Tuning a minibinder against F(420)H(2) dehydrogenase subunit O

The target was subunit O of the F(420)H(2) dehydrogenase from the methane-producing archaeon Methanosarcina mazei. Its binding site spanned helices, strands and loops, and mixed aromatic side chains with positively charged arginines.

Target sequence: MTDCDLCGKGIPTVIPVRTYPPLLRFAYPEGVWKGLCETCLDSAQKTYLEVNRNHTSCRRGKCSLCGSKTGVFSVELQIPDFSKGIVRKDVDVCYRCLKLVDEAYIRYKREQIEQDHEQGRIHGHEHVHPH

Starting minibinder, 65 residues: SSPREELAIVRQKMAFLRAMLRELEERAGSPEDRFMARIVRGMLLYLADEEEDLEHEIKFSKPDQ

Co-folded model of the target and the binder:
Amino acid sequence: MTDCDLCGKGIPTVIPVRTYPPLLRFAYPEGVWKGLCETCLDSAQKTYLEVNRNHTSCRRGKCSLCGSKTGVFSVELQIPDFSKGIVRKDVDVCYRCLKLVDEAYIRYKREQIEQDHEQGRIHGHEHVHPH
Amino acid sequence: SSPREELAIVRQKMAFLRAMLRELEERAGSPEDRFMARIVRGMLLYLADEEEDLEHEIKFSKPDQ
């Protein structure tokens, strides 16, 4: 059980996103992995696309992923709630982290396609022995 | 200060640190020089991120400001 780094909900697995928190830059030059649930990954990735398409203006704030004080954009999260169904919450994310989310989104979708092909291939052609 | 003024300062700091790193690496014969070079490389990583963030902030700033 791991908490999503945007919505905070406990989930069995998260999708890794590389970040570069300024306070940890010296200690971790390769970056620090954050984990997002699929819903938050989708929301942040859609925000990245919308920002690029619409040239959305940023405002100075603190990034929820890396902690940088820089230009941020509002990402609308859809958070499951036992009593209310879905709660909407806005979090601030900087452009650099949105770009890293898009990279992680692409990697995740590619891995899902690969897993589907392996599962289909296992049923279809390998390790079948004649009698 | 404005993001453009901050960017100019960051670039000046990076230029100074790159020159310092070059000297440290050319003469790196002591543990002190190697330690300092490691610190300067870390500072350059931080400043490079700050430069990128400032460039994005300028790119997505409000028009006519």

All structures and binding effects described here were predicted by computation, and none was measured.

The starting binder met the target mainly through its second helix. Binder residues Ile39, Leu45 and Tyr46 lay against a target patch formed by Pro22, Arg25, Phe26 and Pro29. Acidic binder side chains paired with target Arg25, Arg60 and Arg96, while binder Phe60 sat among target Val51, His55, Cys58, Phe73 and Tyr95. Each mutant was made from the best design so far, called the parent, and compared with it.

1. Asp49Trp replaced a binder aspartate in the second helix that formed salt bridges with target Arg25 and Arg96. Predicted affinity fell sharply, and the starting design remained the parent. The mutant could not be placed reliably on the target, so its contacts were unknown. Putting a bulky, neutral ring between the arginines probably cost an important charge attraction.

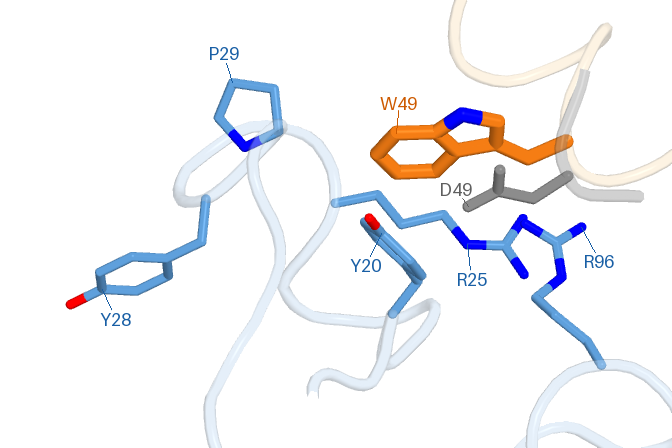
Asp49Trp is shown with the old side chain in gray, the new one in orange, and target residues including Arg25 and Arg96 in blue. These views use one predicted model apiece and draw its polar contacts as dashes; some don't hold up in repeat predictions, and the text doesn't count them.

2. His56Asn changed a residue farther along the same helix, where the binder's histidine rested against target Tyr95 and Arg96. The substitution was computed to be favorable, and this mutant became the parent. Asn56 stayed against Tyr95 but no longer touched Arg96. A smaller, neutral, polar side chain may have fitted more comfortably beside these two large target residues.

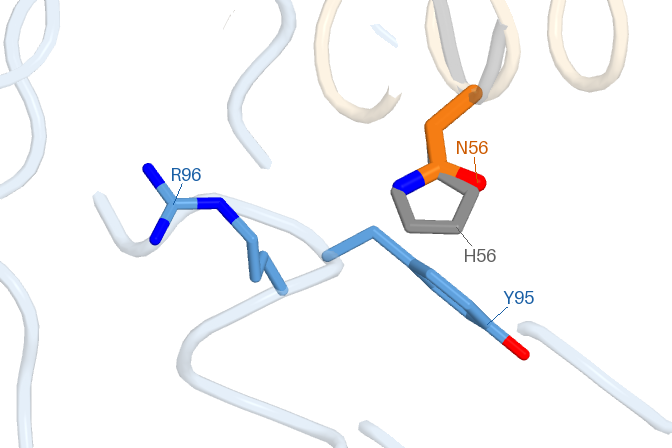
His56Asn is shown beside target Tyr95 and Arg96.

3. Pro3Ala altered the beginning of the binder's first helix, where the proline only grazed target Arg60. Predicted affinity was essentially unchanged, and the parent was kept. The alanine made equally marginal contact. Elsewhere, binder Tyr46 reached target Arg25, and the binder's tail gained hydrogen bonds to target His55 and Ser57, with no net benefit. Position 3 seemed too peripheral to matter much.

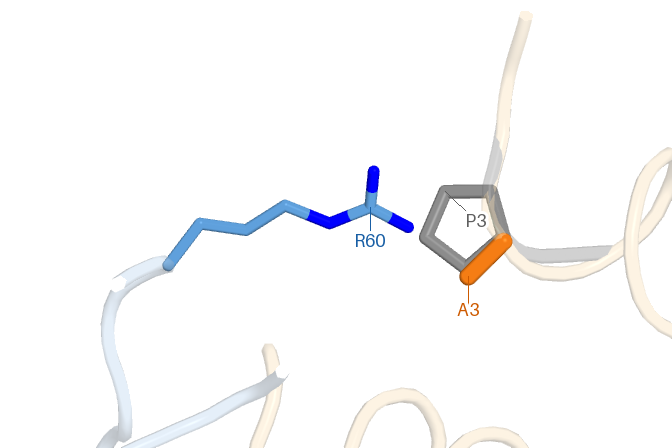
Pro3Ala is shown with target Arg60.

4. Ile39Met exchanged a branched side chain in the binder's second helix, which leaned on target Phe26, for a longer and more flexible one. The calculation showed no real preference, so Ile39 stayed. Methionine also lay against Phe26, and binder Tyr46 gained contact with target Arg25. Either nonpolar side chain apparently covered the aromatic ring adequately.

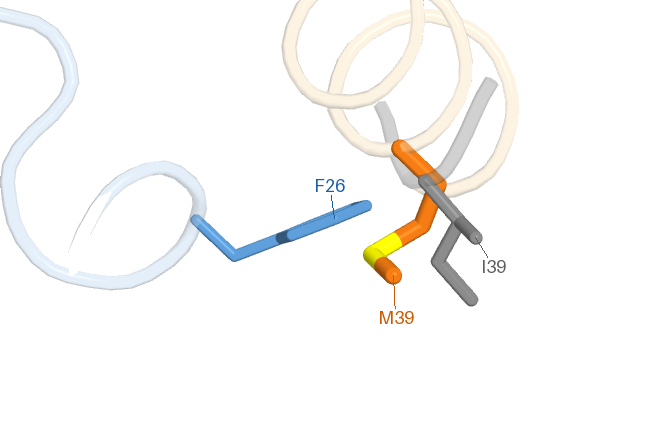
Ile39Met is shown next to target Phe26.

5. Asn56Asp put a negative charge on the binder residue touching target Tyr95, with little change in shape. It was predicted to impair binding and was dropped. Asp56 still touched Tyr95, and binder Glu52 gained a salt bridge with target Lys99, so the contacts alone did not explain the loss. One possibility is that a carboxylate paid more than an amide to shed water beside the aromatic ring.

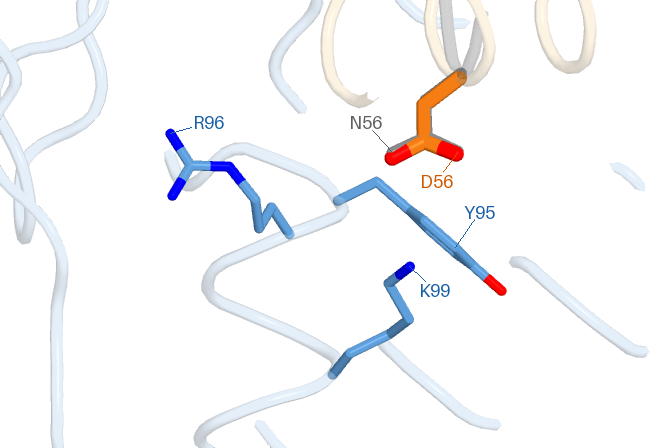
Asn56Asp is shown with target Tyr95, Arg96 and Lys99.

6. Gly42Glu added an acidic side chain to the second helix, at a point where the binder just brushed target Phe26. The calculation disfavored it, and the glycine was retained. Glu42 pressed against Phe26 and binder Tyr46 reached target Arg25, but binder Leu45 and Glu57 lost their packing against target Arg25 and Arg60, respectively. A charged group is a poor partner for a nonpolar ring, and its bulk may also have nudged the helix out of place.

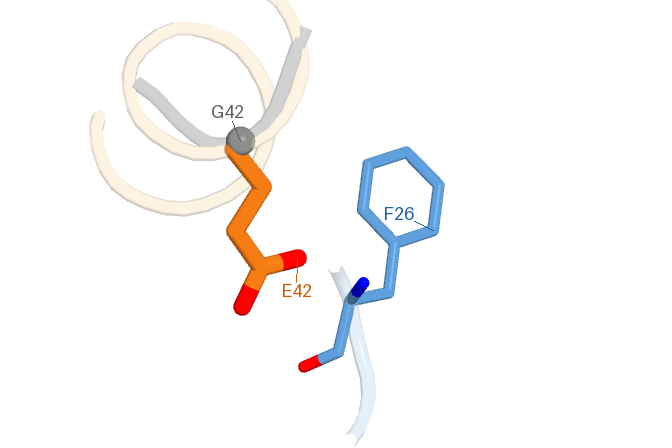
Gly42Glu is shown beside target Phe26.

7. Asp49Trp was made again, this time in the parent carrying Asn56, where the binder's aspartate still bridged target Arg25 and Arg96. Predicted affinity fell, and the parent stood. The tryptophan lay against target Tyr20, Arg25 and Arg96, and its backbone formed a hydrogen bond to Arg96. Binder Glu52 and Asp53 picked up salt bridges to the arginines, but binder Leu45 lost contact with target Arg25 and Pro29, as did binder Tyr46 with target Pro22. Accommodating the ring seemed to cost both the original charge pairing and the neighboring packing.

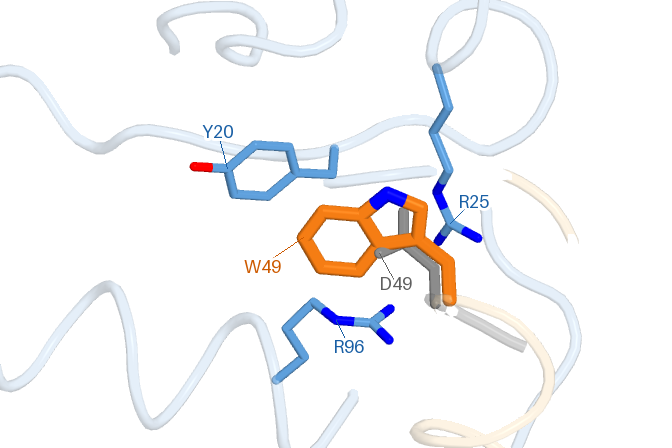
Asp49Trp is shown among target Tyr20, Arg25 and Arg96.

8. Ile39Val trimmed one carbon from the binder side chain resting on target Phe26. The computed effect was neutral, and the substitution was not carried forward. Valine preserved the contact. Together with the methionine result, this suggested that the position tolerated nonpolar side chains of somewhat different sizes.

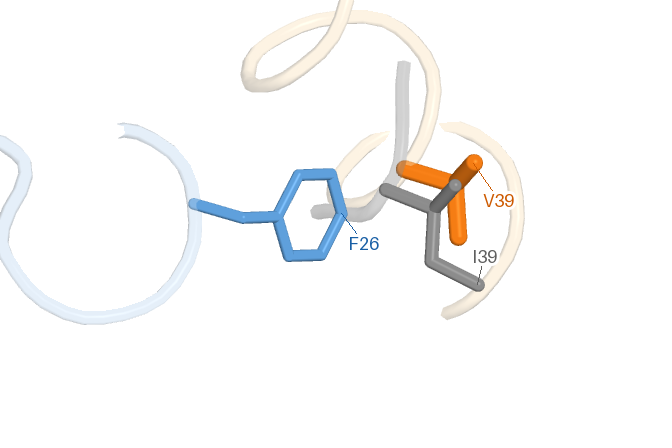
Ile39Val is shown with target Phe26.

9. Asp49Val, Leu54Trp and Phe60Ser were introduced together in the binder's second helix. Asp49 had paired with target Arg25 and Arg96, and Leu54 had made glancing contact with target Arg60. Phe60 had nestled among target Val51, His55, Cys58, Phe73 and Tyr95, with its backbone hydrogen bonded to that of Cys58. The combination was computed to be strongly unfavorable and was discarded. The binder adopted a different pose, in which none of the new residues held a stable contact with the target. Losing the salt bridges and the aromatic packing at once was a plausible cause, although no single substitution could be blamed.

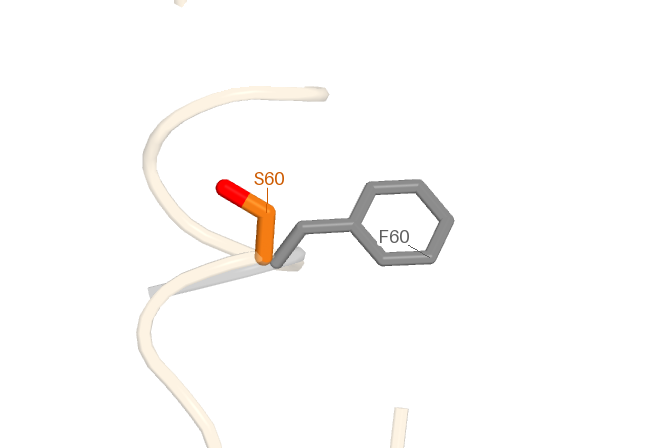
Phe60Ser is shown with the old binder laid onto the new pose, and no target residue close enough to be drawn.

10. Leu45Tyr, Asp49Gln and Leu54Arg also came as a group in the second helix. In the parent, binder Leu45 touched target Arg25 and Pro29, Asp49 bridged target Arg25 and Arg96, and Leu54 skimmed target Arg60. This mutant was predicted to impair binding, so the parent was kept. Tyr45 retained the leucine's partners, both Tyr45 and Gln49 formed hydrogen bonds to target Tyr20, and Arg54 formed others to target Lys69 and Thr70. However, the salt bridges from position 49 were gone, and Arg54 brought a positive charge close to target Arg60. These electrostatic costs may have outweighed the added hydrogen bonds, but the individual effects could not be separated.

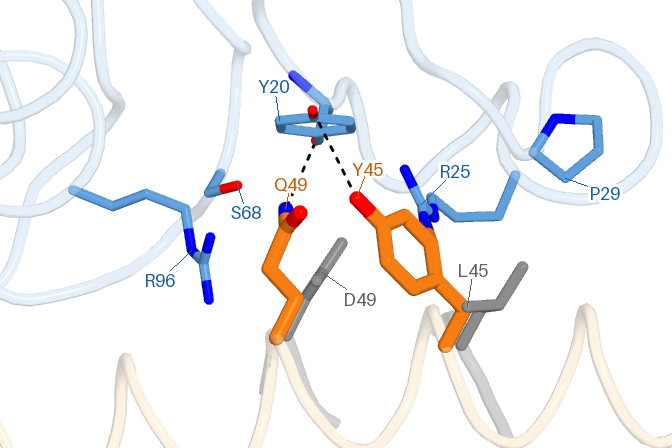
Asp49Gln and Leu45Tyr are shown with target residues including Tyr20, Arg25, Pro29 and Arg96.

11. Asn56Ile replaced the binder's amide against target Tyr95 with a branched hydrocarbon. Predicted affinity dropped, and Asn56 was retained. The isoleucine still touched Tyr95. Binder Tyr46 gained contact with target Arg25 and binder Glu52 paired with target Arg96, while binder Glu57 lost packing against target Arg60. Since histidine, aspartate and isoleucine all reached Tyr95 yet trailed asparagine, the position appeared to suit a side chain that was at once small, polar and uncharged.

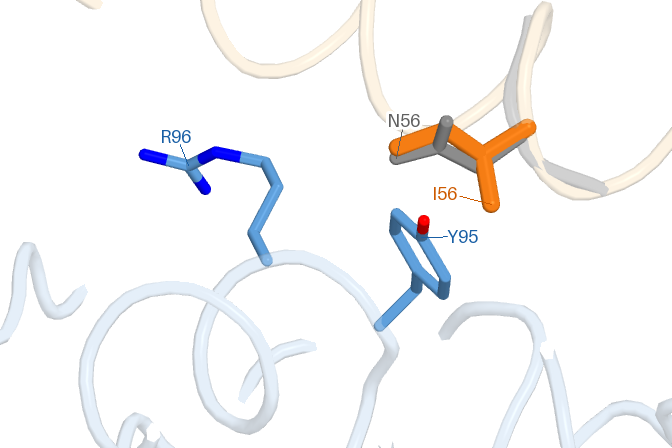
Asn56Ile is shown next to target Tyr95 and Arg96.

12. Asp53Asn neutralized a residue in the binder's second helix that touched target Thr70 and formed a salt bridge with target Arg96. Predicted affinity rose slightly, and the mutant became the parent, now carrying Asn53 and Asn56. Asn53 remained against Thr70 and added a hydrogen bond to it from the binder backbone. Binder Glu52 took over the salt bridge to Arg96, while binder Asp49 lost packing against that arginine but kept its charge pairing. With a neighbor standing in for the lost acid, the new hydrogen bond may have tipped the balance.

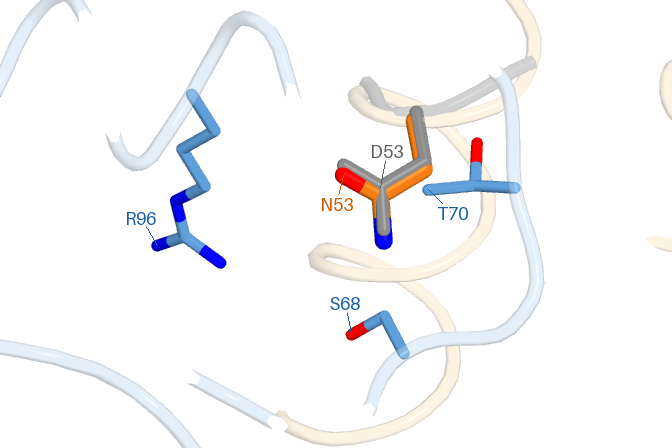
Asp53Asn is shown with target Ser68, Thr70 and Arg96.

13. Glu6Asp, Asn56Tyr and Glu57Ser involved both binder helices. Glu6 in the first and Glu57 in the second had each formed a salt bridge with target Arg60. Glu57 had also touched target Gly71, and Asn56 had rested on target Tyr95. The calculation strongly disfavored this mutant, and it was set aside. No dependable bound structure emerged. Shortening one acid and removing the other may have released Arg60, and tyrosine may have been too large for position 56, but neither idea was tested alone.

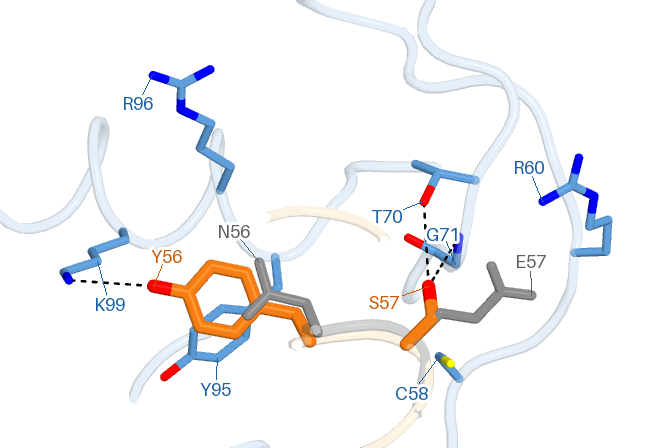
Glu57Ser and Asn56Tyr are shown with target residues including Arg60, Gly71, Tyr95 and Arg96.

14. Ile9Val, Ser61Ala and Lys62Pro combined a substitution in the binder's first helix with two in the loop after the second. Ile9 had no lasting contact with the target, while Ser61 and Lys62 only brushed target Ser57. Together they were predicted to improve binding, and all three were kept. Val9 still made no stable contact, Ala61 lightly touched target Ser57 and Cys58, and Pro62 settled against Ser57. Proline restricts backbone motion and may have steadied the loop just beyond binder Phe60, though the gain could be assigned only to the group.

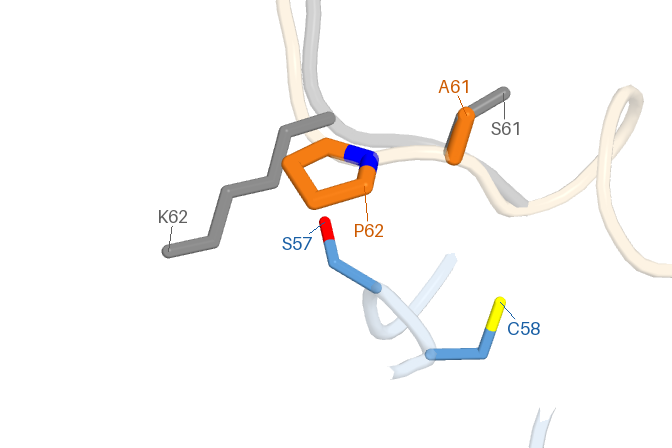
Lys62Pro and Ser61Ala are shown beside target Ser57 and Cys58.

The best design overall was mutant 14, which carried Ile9Val, Asp53Asn, His56Asn, Ser61Ala and Lys62Pro. Its predicted binding was far better than that of the starting design, and its interface was modelled with confidence.

Final sequence: SSPREELAVVRQKMAFLRAMLRELEERAGSPEDRFMARIVRGMLLYLADEEENLENEIKFAPPDQ

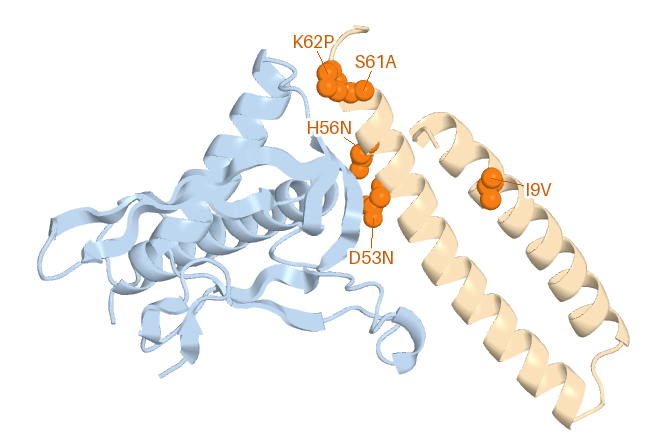
The whole final complex is shown with the target in pale blue, the binder in pale orange, and side chains that differ from the start as orange spheres.

Against this target, the predictions favored a helical binder that met the arginines with well-placed acids. Binder Asp49 paired with target Arg25 and Arg96, supported at Arg96 by binder Glu52, while binder Glu6 and Glu57 paired with target Arg60. More negative charge was not always favored, since neutral asparagine was preferred to aspartate at binder position 56, beside target Tyr95, and slightly preferred at position 53, beside target Thr70.

The favored design also had nonpolar packing on either side of this charged center. On one side, binder Leu45 and Tyr46 covered target Pro29 and Pro22, and isoleucine, methionine or valine at position 39 served about equally against target Phe26. On the other, binder Phe60 sat in the cluster around target Phe73 and Tyr95, followed by an alanine and a proline. Its contacts suggested an aromatic anchor, although it was never changed alone.

The calculations argued against tryptophan at binder position 49, glutamate at 42, and acidic or branched nonpolar side chains at 56. They also disfavored combinations that removed binder Phe60, disturbed the acids around target Arg60 or placed a positive charge beside it. Every mutant lacking Asp49 lost predicted affinity, even when it gained other contacts.